The target is a HEAT repeat domain-containing protein.

Target sequence: MAREVEGVPRAVKDLVRALFGDDVDVRKRAADVARRITEAEPAPLERYADELAGLLAELPVEESRTRWHLGLVVPRVATTREQRLRAARLMMTLADDPSNVVRCSAVEGMGLLALVEPSLRDAAEEMVERFLREGTLANKNRARHVGQMLRKRDRGSEGAK

Starting nanobody binder, numbered sequentially along the chain: QVQLQESGGGLVQPGGSLRLSCAASGFLLFLYSMSWVRQAPEKGLEWVSTINQDGDTTYYKDSVKGRFTVSRDNAKNTLYLQMNSLKPEDAAQYYCARVRSRLRGMDISYLSLRGQGTQVTVSS

The two are predicted to dock like this:
């Protein structure tokens, strides 16, 4: 336990400390950084998958920007089936959030999970269809991109980089 | 293949009991609120009961409260409806249904998937 923490880069440890601190604005900025890091490479944050999912689950609805960012981070760092299924439950909750940007994370996060967890594909497709029909313009645009991503996987392409 | 399969219907006398089951395949039941709906001959689809994802919050149509109990076993991917004190007006084809929105299972317009149904007949 302690040796795993010692193997983590100092910048990642500082980022995680900021995420769990009491300052709402610092947490928001740390979540944005985490989102950008995990977009490029989720591995540095994968060891915190359970803690990050717990944070997202506990954050007040008013922290919409932080929830938007973590709504993408949590799916990206989920490496076990149990973690991916927990993340999917969180995406289902975020899909009904009053914040437009949080709902965008919900559909994208569910799509990302469905790429690696086939049992989630139907839930992802249903959310895409719902957002195309009933969503804001931003929700519709995000759902369209997610739908395209899922169809690309169907054609058997490994290709996406 | 994404499916819901109902079973457990049959013929009972008034006051009798039946337990309906709904087996989900091809998707994970624990992601969804689920509903039971029913349709009597020549009538529209009628909402009966809804249960949230964890099974700790349940809702019932007024006419079945106290007689029907909805439950779920997420590990078995299965939904149940225990029906006691059955009346002739309960006779119908019963369907389990997946709810598109977690908060709107009582509105049949938000159901995204429905099984083929199981017939409940109450002889008077």
């Amino acid at each position: 336990m302690a040796r795993e923490v010692e193997g983590v880069p100092r910048a990642v440890k500082d980022l995680v400390r900021a995420l769990f601190g009491d300052d709402v604005d610092v947490r928001k900025r740390a979540a944005d950084v985490a989102r950008r890091i995990t977009e490029a490479e989720p591995a540095p944050l994968e060891r915190y998958a359970d803690e990050l999912a717990g944070l997202l689950a506990e954050l007040p609805v008013e922290e919409s920007r932080t929830r938007w960012h973590l709504g993408l981070v949590v799916p990206r760092v989920a490496t076990t089936r149990e973690q991916r299924l927990r993340a999917a439950r969180l995406m289902m909750t975020l899909a009904d959030d009053p914040s437009n940007v949080v709902r965008c994370s919900a559909v994208e996060g569910m799509g990302l999970l469905a790429l690696v967890e086939p049992s989630l594909r139907d839930a992802a497709e249903e959310m895409v269809e719902r957002f195309l029909r009933e969503g804001t313009l931003a929700n519709k645009n995000r759902a369209r991109h997610v739908g395209q991503m899922l169809r690309k996987r169907d054609r058997g392409s490994e290709g996406a980089k | 293949q994404v499916q819901l399969q109902e079973s457990g219907g049959g013929l009972v006398q008034p006051g009798g009991s039946l337990r309906l089951s709904c087996a989900a395949s091809g998707f994970l039941l624990f992601l969804y609120s689920m509903s039971w709906v029913r349709q009597a001959p020549e009538k529209g689809l009628e909402w009966v009961s809804t249960i949230n994802q964890d099974g700790d919050t349940t809702y019932y149509k007024d006419s079945v409260k106290g007689r029907f109990t909805v439950s779920r076993d997420n590990a078995k991917n299965t939904l149940y409806l225990q029906m006691n004190s059955l009346k002739p007006e309960d006779a119908a084809q019963y369907y389990c249904a997946r709810v598109r929105s977690r908060l709107r299972g009582m509105d049949i317009s938000y159901l995204s998937l429905r099984g083929q149904g199981t017939q409940v007949t109450v002889s008077s």

All structures and changes in binding described here come from computation, not from measurement.

## Mutant 1: D54Q

The CDR2 substitution D54Q is predicted to impair binding severely. In the starting binder, D54 forms a salt bridge with R89 on a target helix. Glutamine is longer than aspartate and can still form hydrogen bonds, but it carries no charge, and the mutant cannot be placed reliably on the target. This suggests that the charge pair with target R89 helps to anchor the binder. The starting design remains the parent sequence.

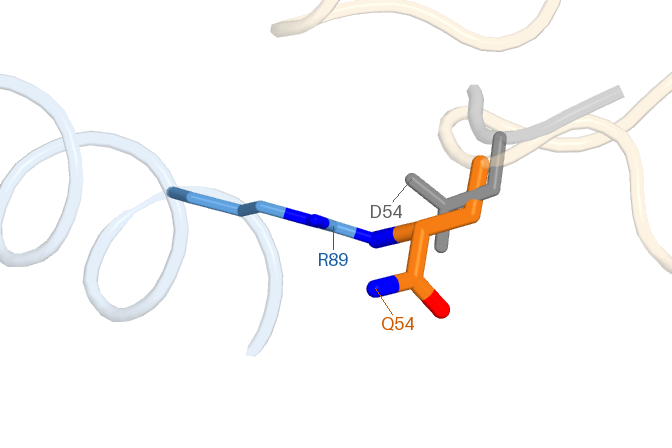
D54Q beside target R89, with the old side chain in gray, the new one in orange and the target residue in blue. In every panel, a dashed line is a polar contact in that particular model; the text goes by what most predictions agree on, which may be fewer bonds.

## Mutant 2: Y32W

With Y32W in CDR1, the binder is predicted to bind more tightly. Y32 rests against target M92 and A123, and W32 keeps both contacts while also reaching target E126. The larger indole ring probably covers more of this partly nonpolar surface. Elsewhere, binder R114 gains a salt bridge with target E126, and binder L28 loses contact with target L85. Y32W is carried into the parent sequence.

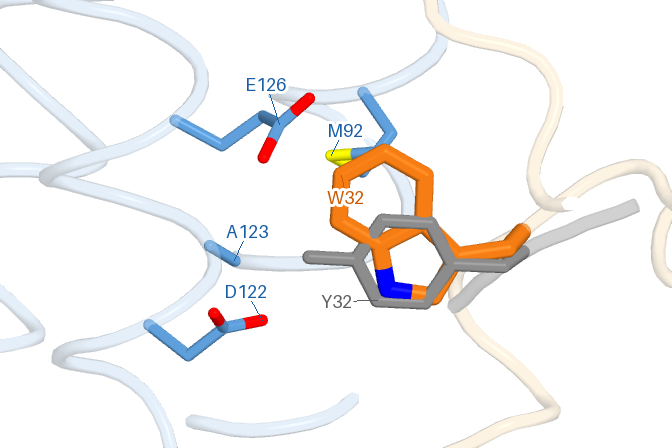
Y32W with target M92, D122, A123 and E126.

## Mutant 3: F30W+D54Q+R102T

F30W+D54Q+R102T scores far below the parent sequence. The substitutions span all three CDRs. In the parent, F30 lies against target L85 and R89, and D54 pairs with the same arginine. R102 contacts target T93 and engages target D96 through packing, a salt bridge and a backbone hydrogen bond.

The mutant thus loses the charges for both pairings and adds bulk at position 30, and it has no dependable modelled pose. D54Q is damaging alone and could account for the result, so the effects of the other two substitutions remain unknown.

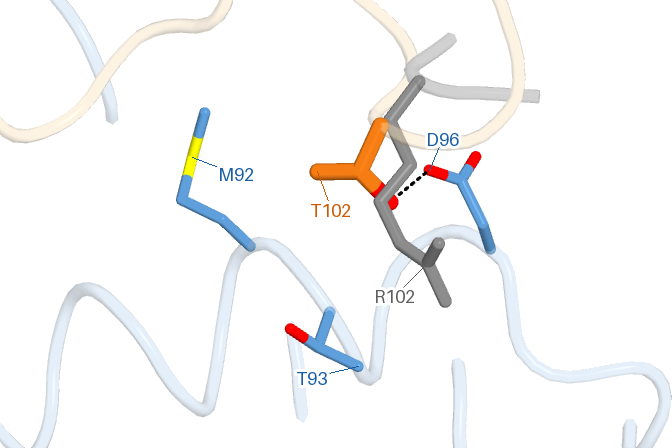
R102T with target M92, T93 and D96.

## Mutant 4: L31E+W32H+S101D

Predicted binding is sharply reduced by L31E+W32H+S101D. In the parent CDR1, L31 sits against target A88, R89 and M92, while W32 covers target M92, A123 and E126. In CDR3, S101 forms a hydrogen bond with target D96.

Glutamate brings a charge into a largely nonpolar contact, histidine offers less surface than tryptophan, and aspartate at position 101 would face another acid. Each is a plausible liability, but the mutant yields no trustworthy complex and their effects cannot be separated.

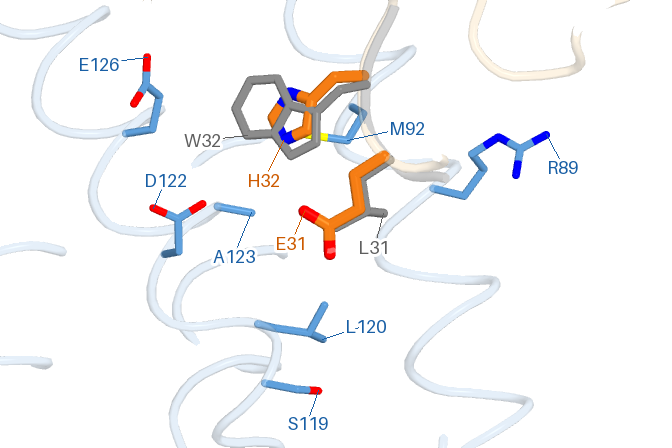
L31E and W32H, laid onto the parent's pose, with target R89, M92, S119, L120, D122, A123 and E126.

## Mutant 5: L103N

L103N leaves predicted binding essentially unchanged. L103 in CDR3 touches target D96, whereas N103 has no persistent partner. Binder R100 gains a salt bridge with target E134, and binder R114 loses its bridge with target E126. These shifts may offset each other, or a leucine resting against an aspartate may simply contribute little. The parent sequence keeps L103.

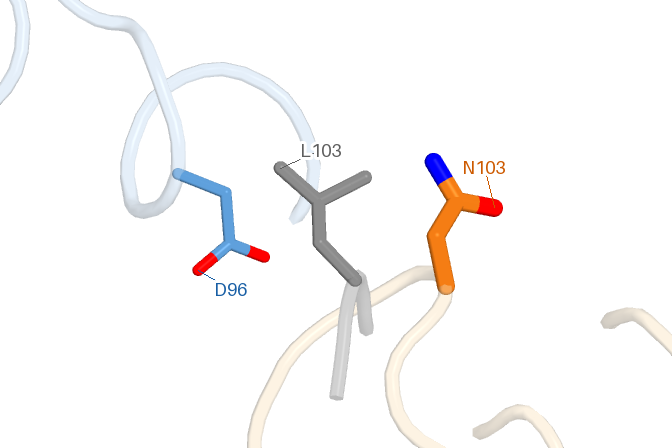
L103N with target D96.

## Mutant 6: G26E+F27Y+R98W

The G26E+F27Y+R98W mutant is predicted to bind much more weakly. In the parent, G26 and F27 of CDR1 only graze target D122, while R98 of CDR3 forms salt bridges with target D122 and E126.

Tryptophan cannot replace those ionic interactions, and a glutamate at position 26 would add negative charge near the same acidic patch. No well-defined binding mode emerges. Poorer charge complementarity is a likely cause, although no single substitution can be held responsible.

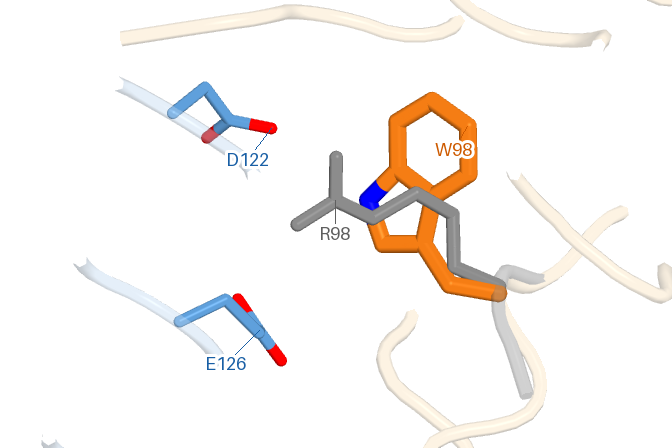
R98W, laid onto the parent's pose, with target D122 and E126.

## Mutant 7: G26M+S101F+R102L

G26M+S101F+R102L is predicted to impair binding greatly. G26 lies at the edge of the interface near target D122. S101 and R102 supply the parent's polar interactions with target D96, the serine through a hydrogen bond and the arginine through a salt bridge and a backbone hydrogen bond.

All three new side chains are hydrophobic, and the mutant's position on the target is uncertain. Leaving target D96 without polar side-chain partners may be costly, though the added bulk at positions 26 and 101 could also matter.

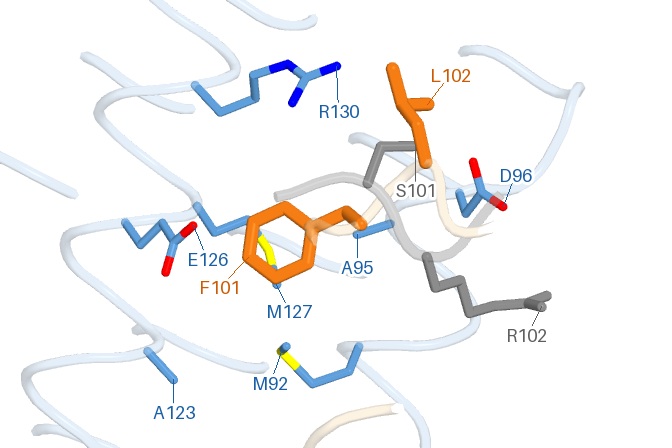
S101F and R102L with target M92, A95, D96, A123, E126, M127 and R130.

## Mutant 8: R100Y

The single CDR3 substitution R100Y scores far below the parent sequence. R100 makes a backbone hydrogen bond with target R130 and lies close to the like charge of target R133. A neutral tyrosine might be expected to relieve that repulsion while preserving the backbone interaction, yet the mutant has no reliable pose. The parent's contacts do not explain the size of the loss.

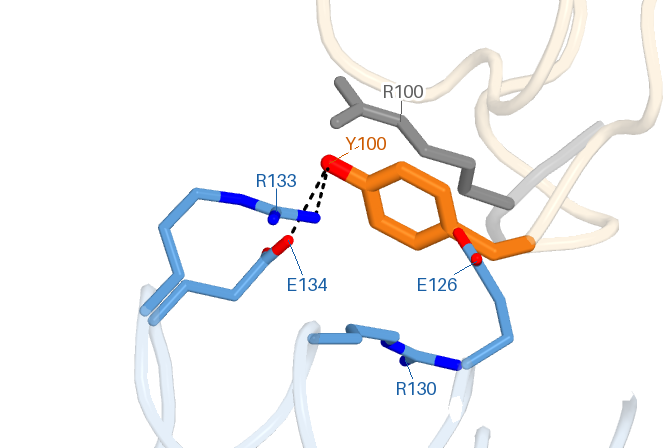
R100Y with target E126, R130, R133 and E134.

## Mutant 9: Q53G+D54Q+R100E

For Q53G+D54Q+R100E, predicted binding is greatly reduced. Q53 and D54 in CDR2 both engage target R89, the first by packing and the second by a salt bridge. The mutant removes the side chain of one and the charge of the other.

A glutamate at binder position 100 could in principle attract target R133, but the acidic target residues E126 and E134 are also nearby. No convincing complex is obtained. Because D54Q is present, the result says little about the charge reversal itself.

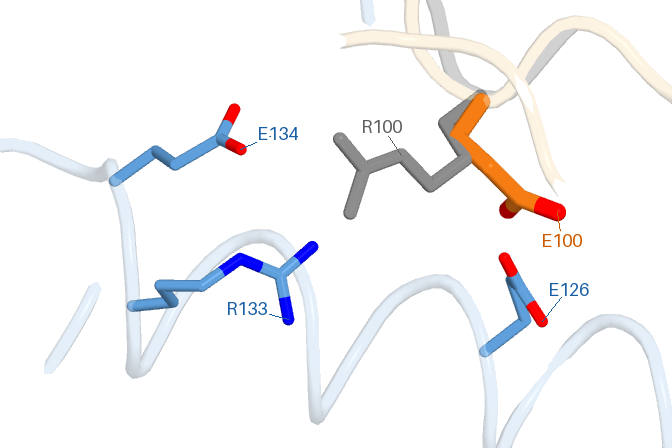
R100E, laid onto the parent's pose, with target E126, R133 and E134.

## Mutant 10: L31W

With L31W, the binder is predicted to bind far more weakly. L31 in CDR1 fits against target A88, R89 and M92, whereas the tryptophan mutant cannot be positioned with confidence. Both side chains are hydrophobic, so size and shape are the likelier problem. The rigid indole that suits neighboring position 32 is probably too large for the space that leucine occupies.

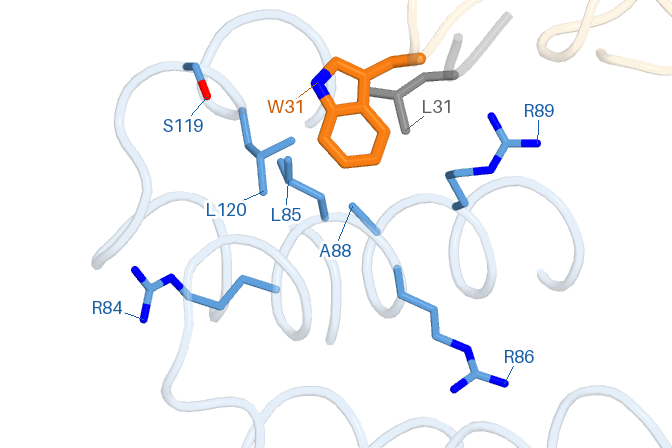
L31W with target R84, L85, R86, A88, R89, S119 and L120.

## Mutant 11: R98Y

R98Y is predicted to impair binding severely. It removes the CDR3 positive charge that pairs with target D122 and E126, and the modelled complex is no longer well defined. Tyrosine can donate a hydrogen bond but cannot balance two carboxylates. With position 98 changed alone, this mutant supports the inference from mutant 6 that the acidic patch favors a cationic partner over an aromatic one.

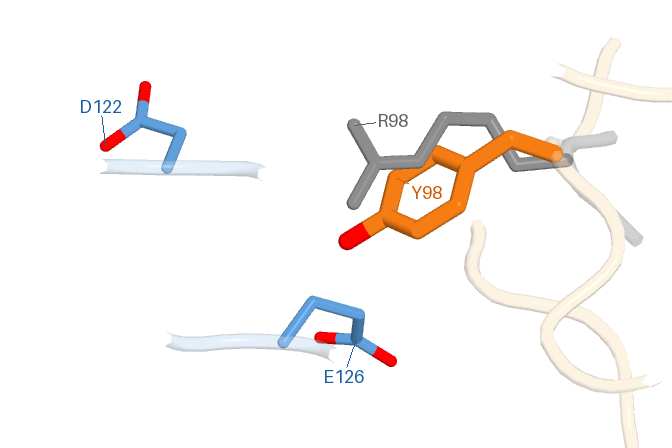
R98Y with target D122 and E126.

## Mutant 12: F30L+S33W+G105P

F30L+S33W+G105P scores far above the parent sequence. F30 in CDR1 lies against target L85 and R89. The smaller L30 gives up the first contact, keeps the second and adds a backbone hydrogen bond with target R89. Neither position 33 in CDR1 nor position 105 in CDR3 makes a lasting target contact, before or after substitution.

Other parts of the interface also shift. Binder L31 gains contact with target L120, while binder R102 reaches target M92 and exchanges its packing against target T93 for a hydrogen bond. The salt bridge between binder R114 and target E126 is lost.

Leucine may let CDR1 settle more closely, and W33 and the conformationally restricted P105 may shape the loops indirectly. Their separate contributions are unresolved, and all three substitutions enter the parent sequence.

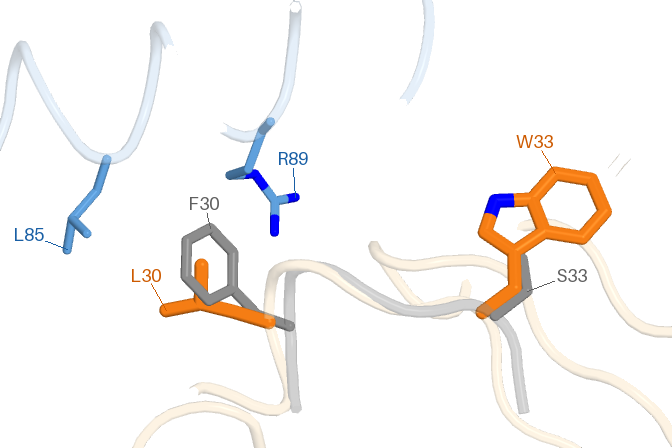
F30L and S33W with target L85 and R89.

## Mutant 13: W32Y+D107P+L111G

Relative to the new parent sequence, W32Y+D107P+L111G is predicted to bind much more weakly. The restored Y32 still contacts target M92 and E126 and adds a hydrogen bond to the glutamate, but it does not reach target A123. CDR3 positions 107 and 111 have no stable target contact in either design.

The direction agrees with the preference for tryptophan seen in mutant 2. The loss here is larger than that gain, however, so proline and glycine may also disturb the CDR3 conformation. None of these substitutions is retained.

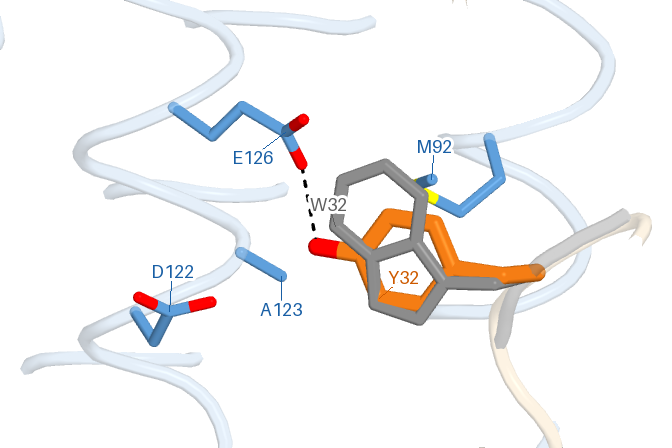
W32Y with target M92, D122, A123 and E126.

## Mutant 14: L28Q+R98N+S101W

Predicted binding is strongly reduced with L28Q+R98N+S101W. In the parent, L28 of CDR1 rests on target S119, R98 bridges target D122 and E126, and S101 only brushes target D96 and R130.

The mutant has no credible pose, like the others that replace R98. Asparagine is short and neutral, so the missing salt bridges could be sufficient explanation. Greater polarity at position 28 and greater bulk at position 101 cannot be judged independently.

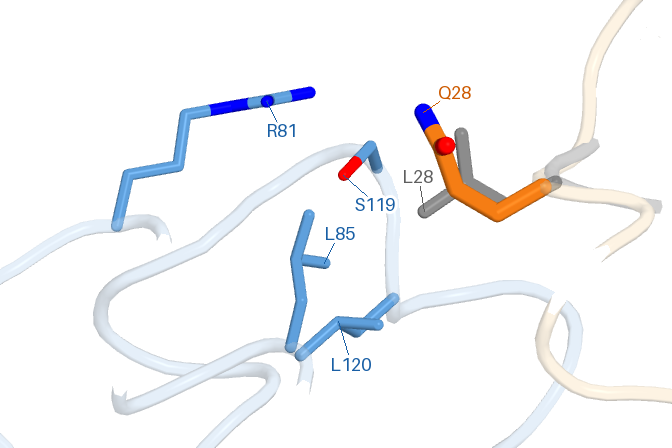
L28Q with target R81, L85, S119 and L120.

## Mutant 15: L30D

L30D scores below the parent sequence. D30 preserves the backbone hydrogen bond with target R89 but no longer packs against that residue, and no salt bridge appears despite the opposite charges. Binder L31 also loses contact with target L120, as does binder Q53 with target R89. Position 30 therefore seems to contribute through nonpolar packing, which may also hold nearby binder residues in place. The parent keeps L30.

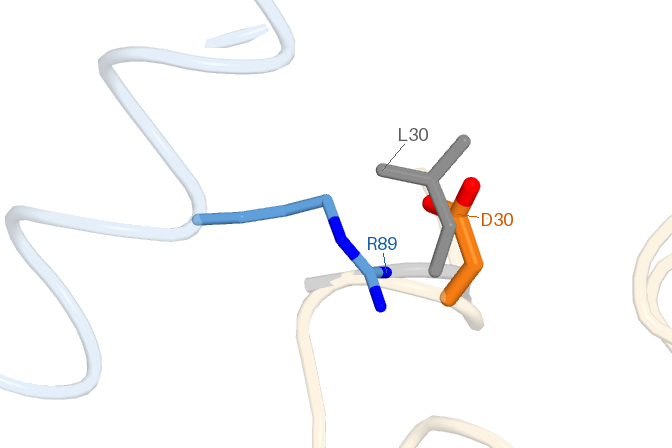
L30D with target R89.

## Final design

The best design is mutant 12, which carries F30L+Y32W+S33W+G105P relative to the start. It is predicted to bind far more tightly than the starting nanobody, and its interface is modelled with moderate confidence.

Final sequence: QVQLQESGGGLVQPGGSLRLSCAASGFLLLLWWMSWVRQAPEKGLEWVSTINQDGDTTYYKDSVKGRFTVSRDNAKNTLYLQMNSLKPEDAAQYYCARVRSRLRPMDISYLSLRGQGTQVTVSS

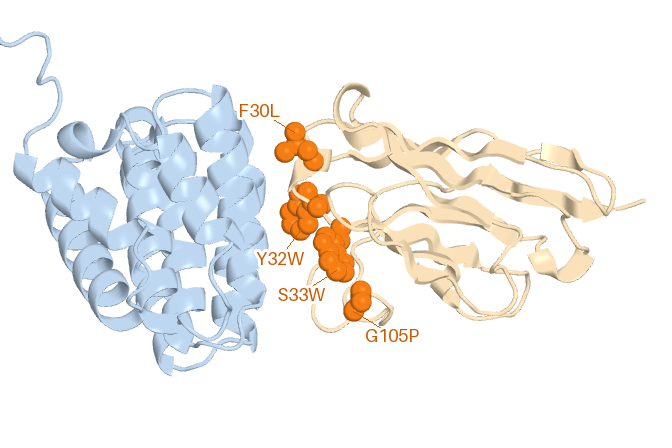
The whole final complex, with the target in pale blue, the binder in pale orange and the side chains that differ from the start as orange spheres.

## What the target favors

The predictions favor a hydrophobic CDR1 core flanked by complementary charges. Binder position 31 suits leucine against target A88, R89 and L120, while position 32 suits tryptophan across target M92, A123 and E126. At position 30, leucine is preferred to aspartate beside target R89. W33 and P105 are supported only in combination with L30.

Around this core, the favored binder keeps an acid at position 54 for target R89 and arginine at position 98 for target D122 and E126. It also retains R100, despite the nearby target R133. Polar S101 and R102 appear to suit the region around target D96, although that evidence comes only from combined substitutions. Position 103 tolerates asparagine as well as leucine.

The predictions argue against neutralizing binder D54 or R98, enlarging L31 to tryptophan, replacing R100 with tyrosine, or trading the packing of L30 for a negative charge.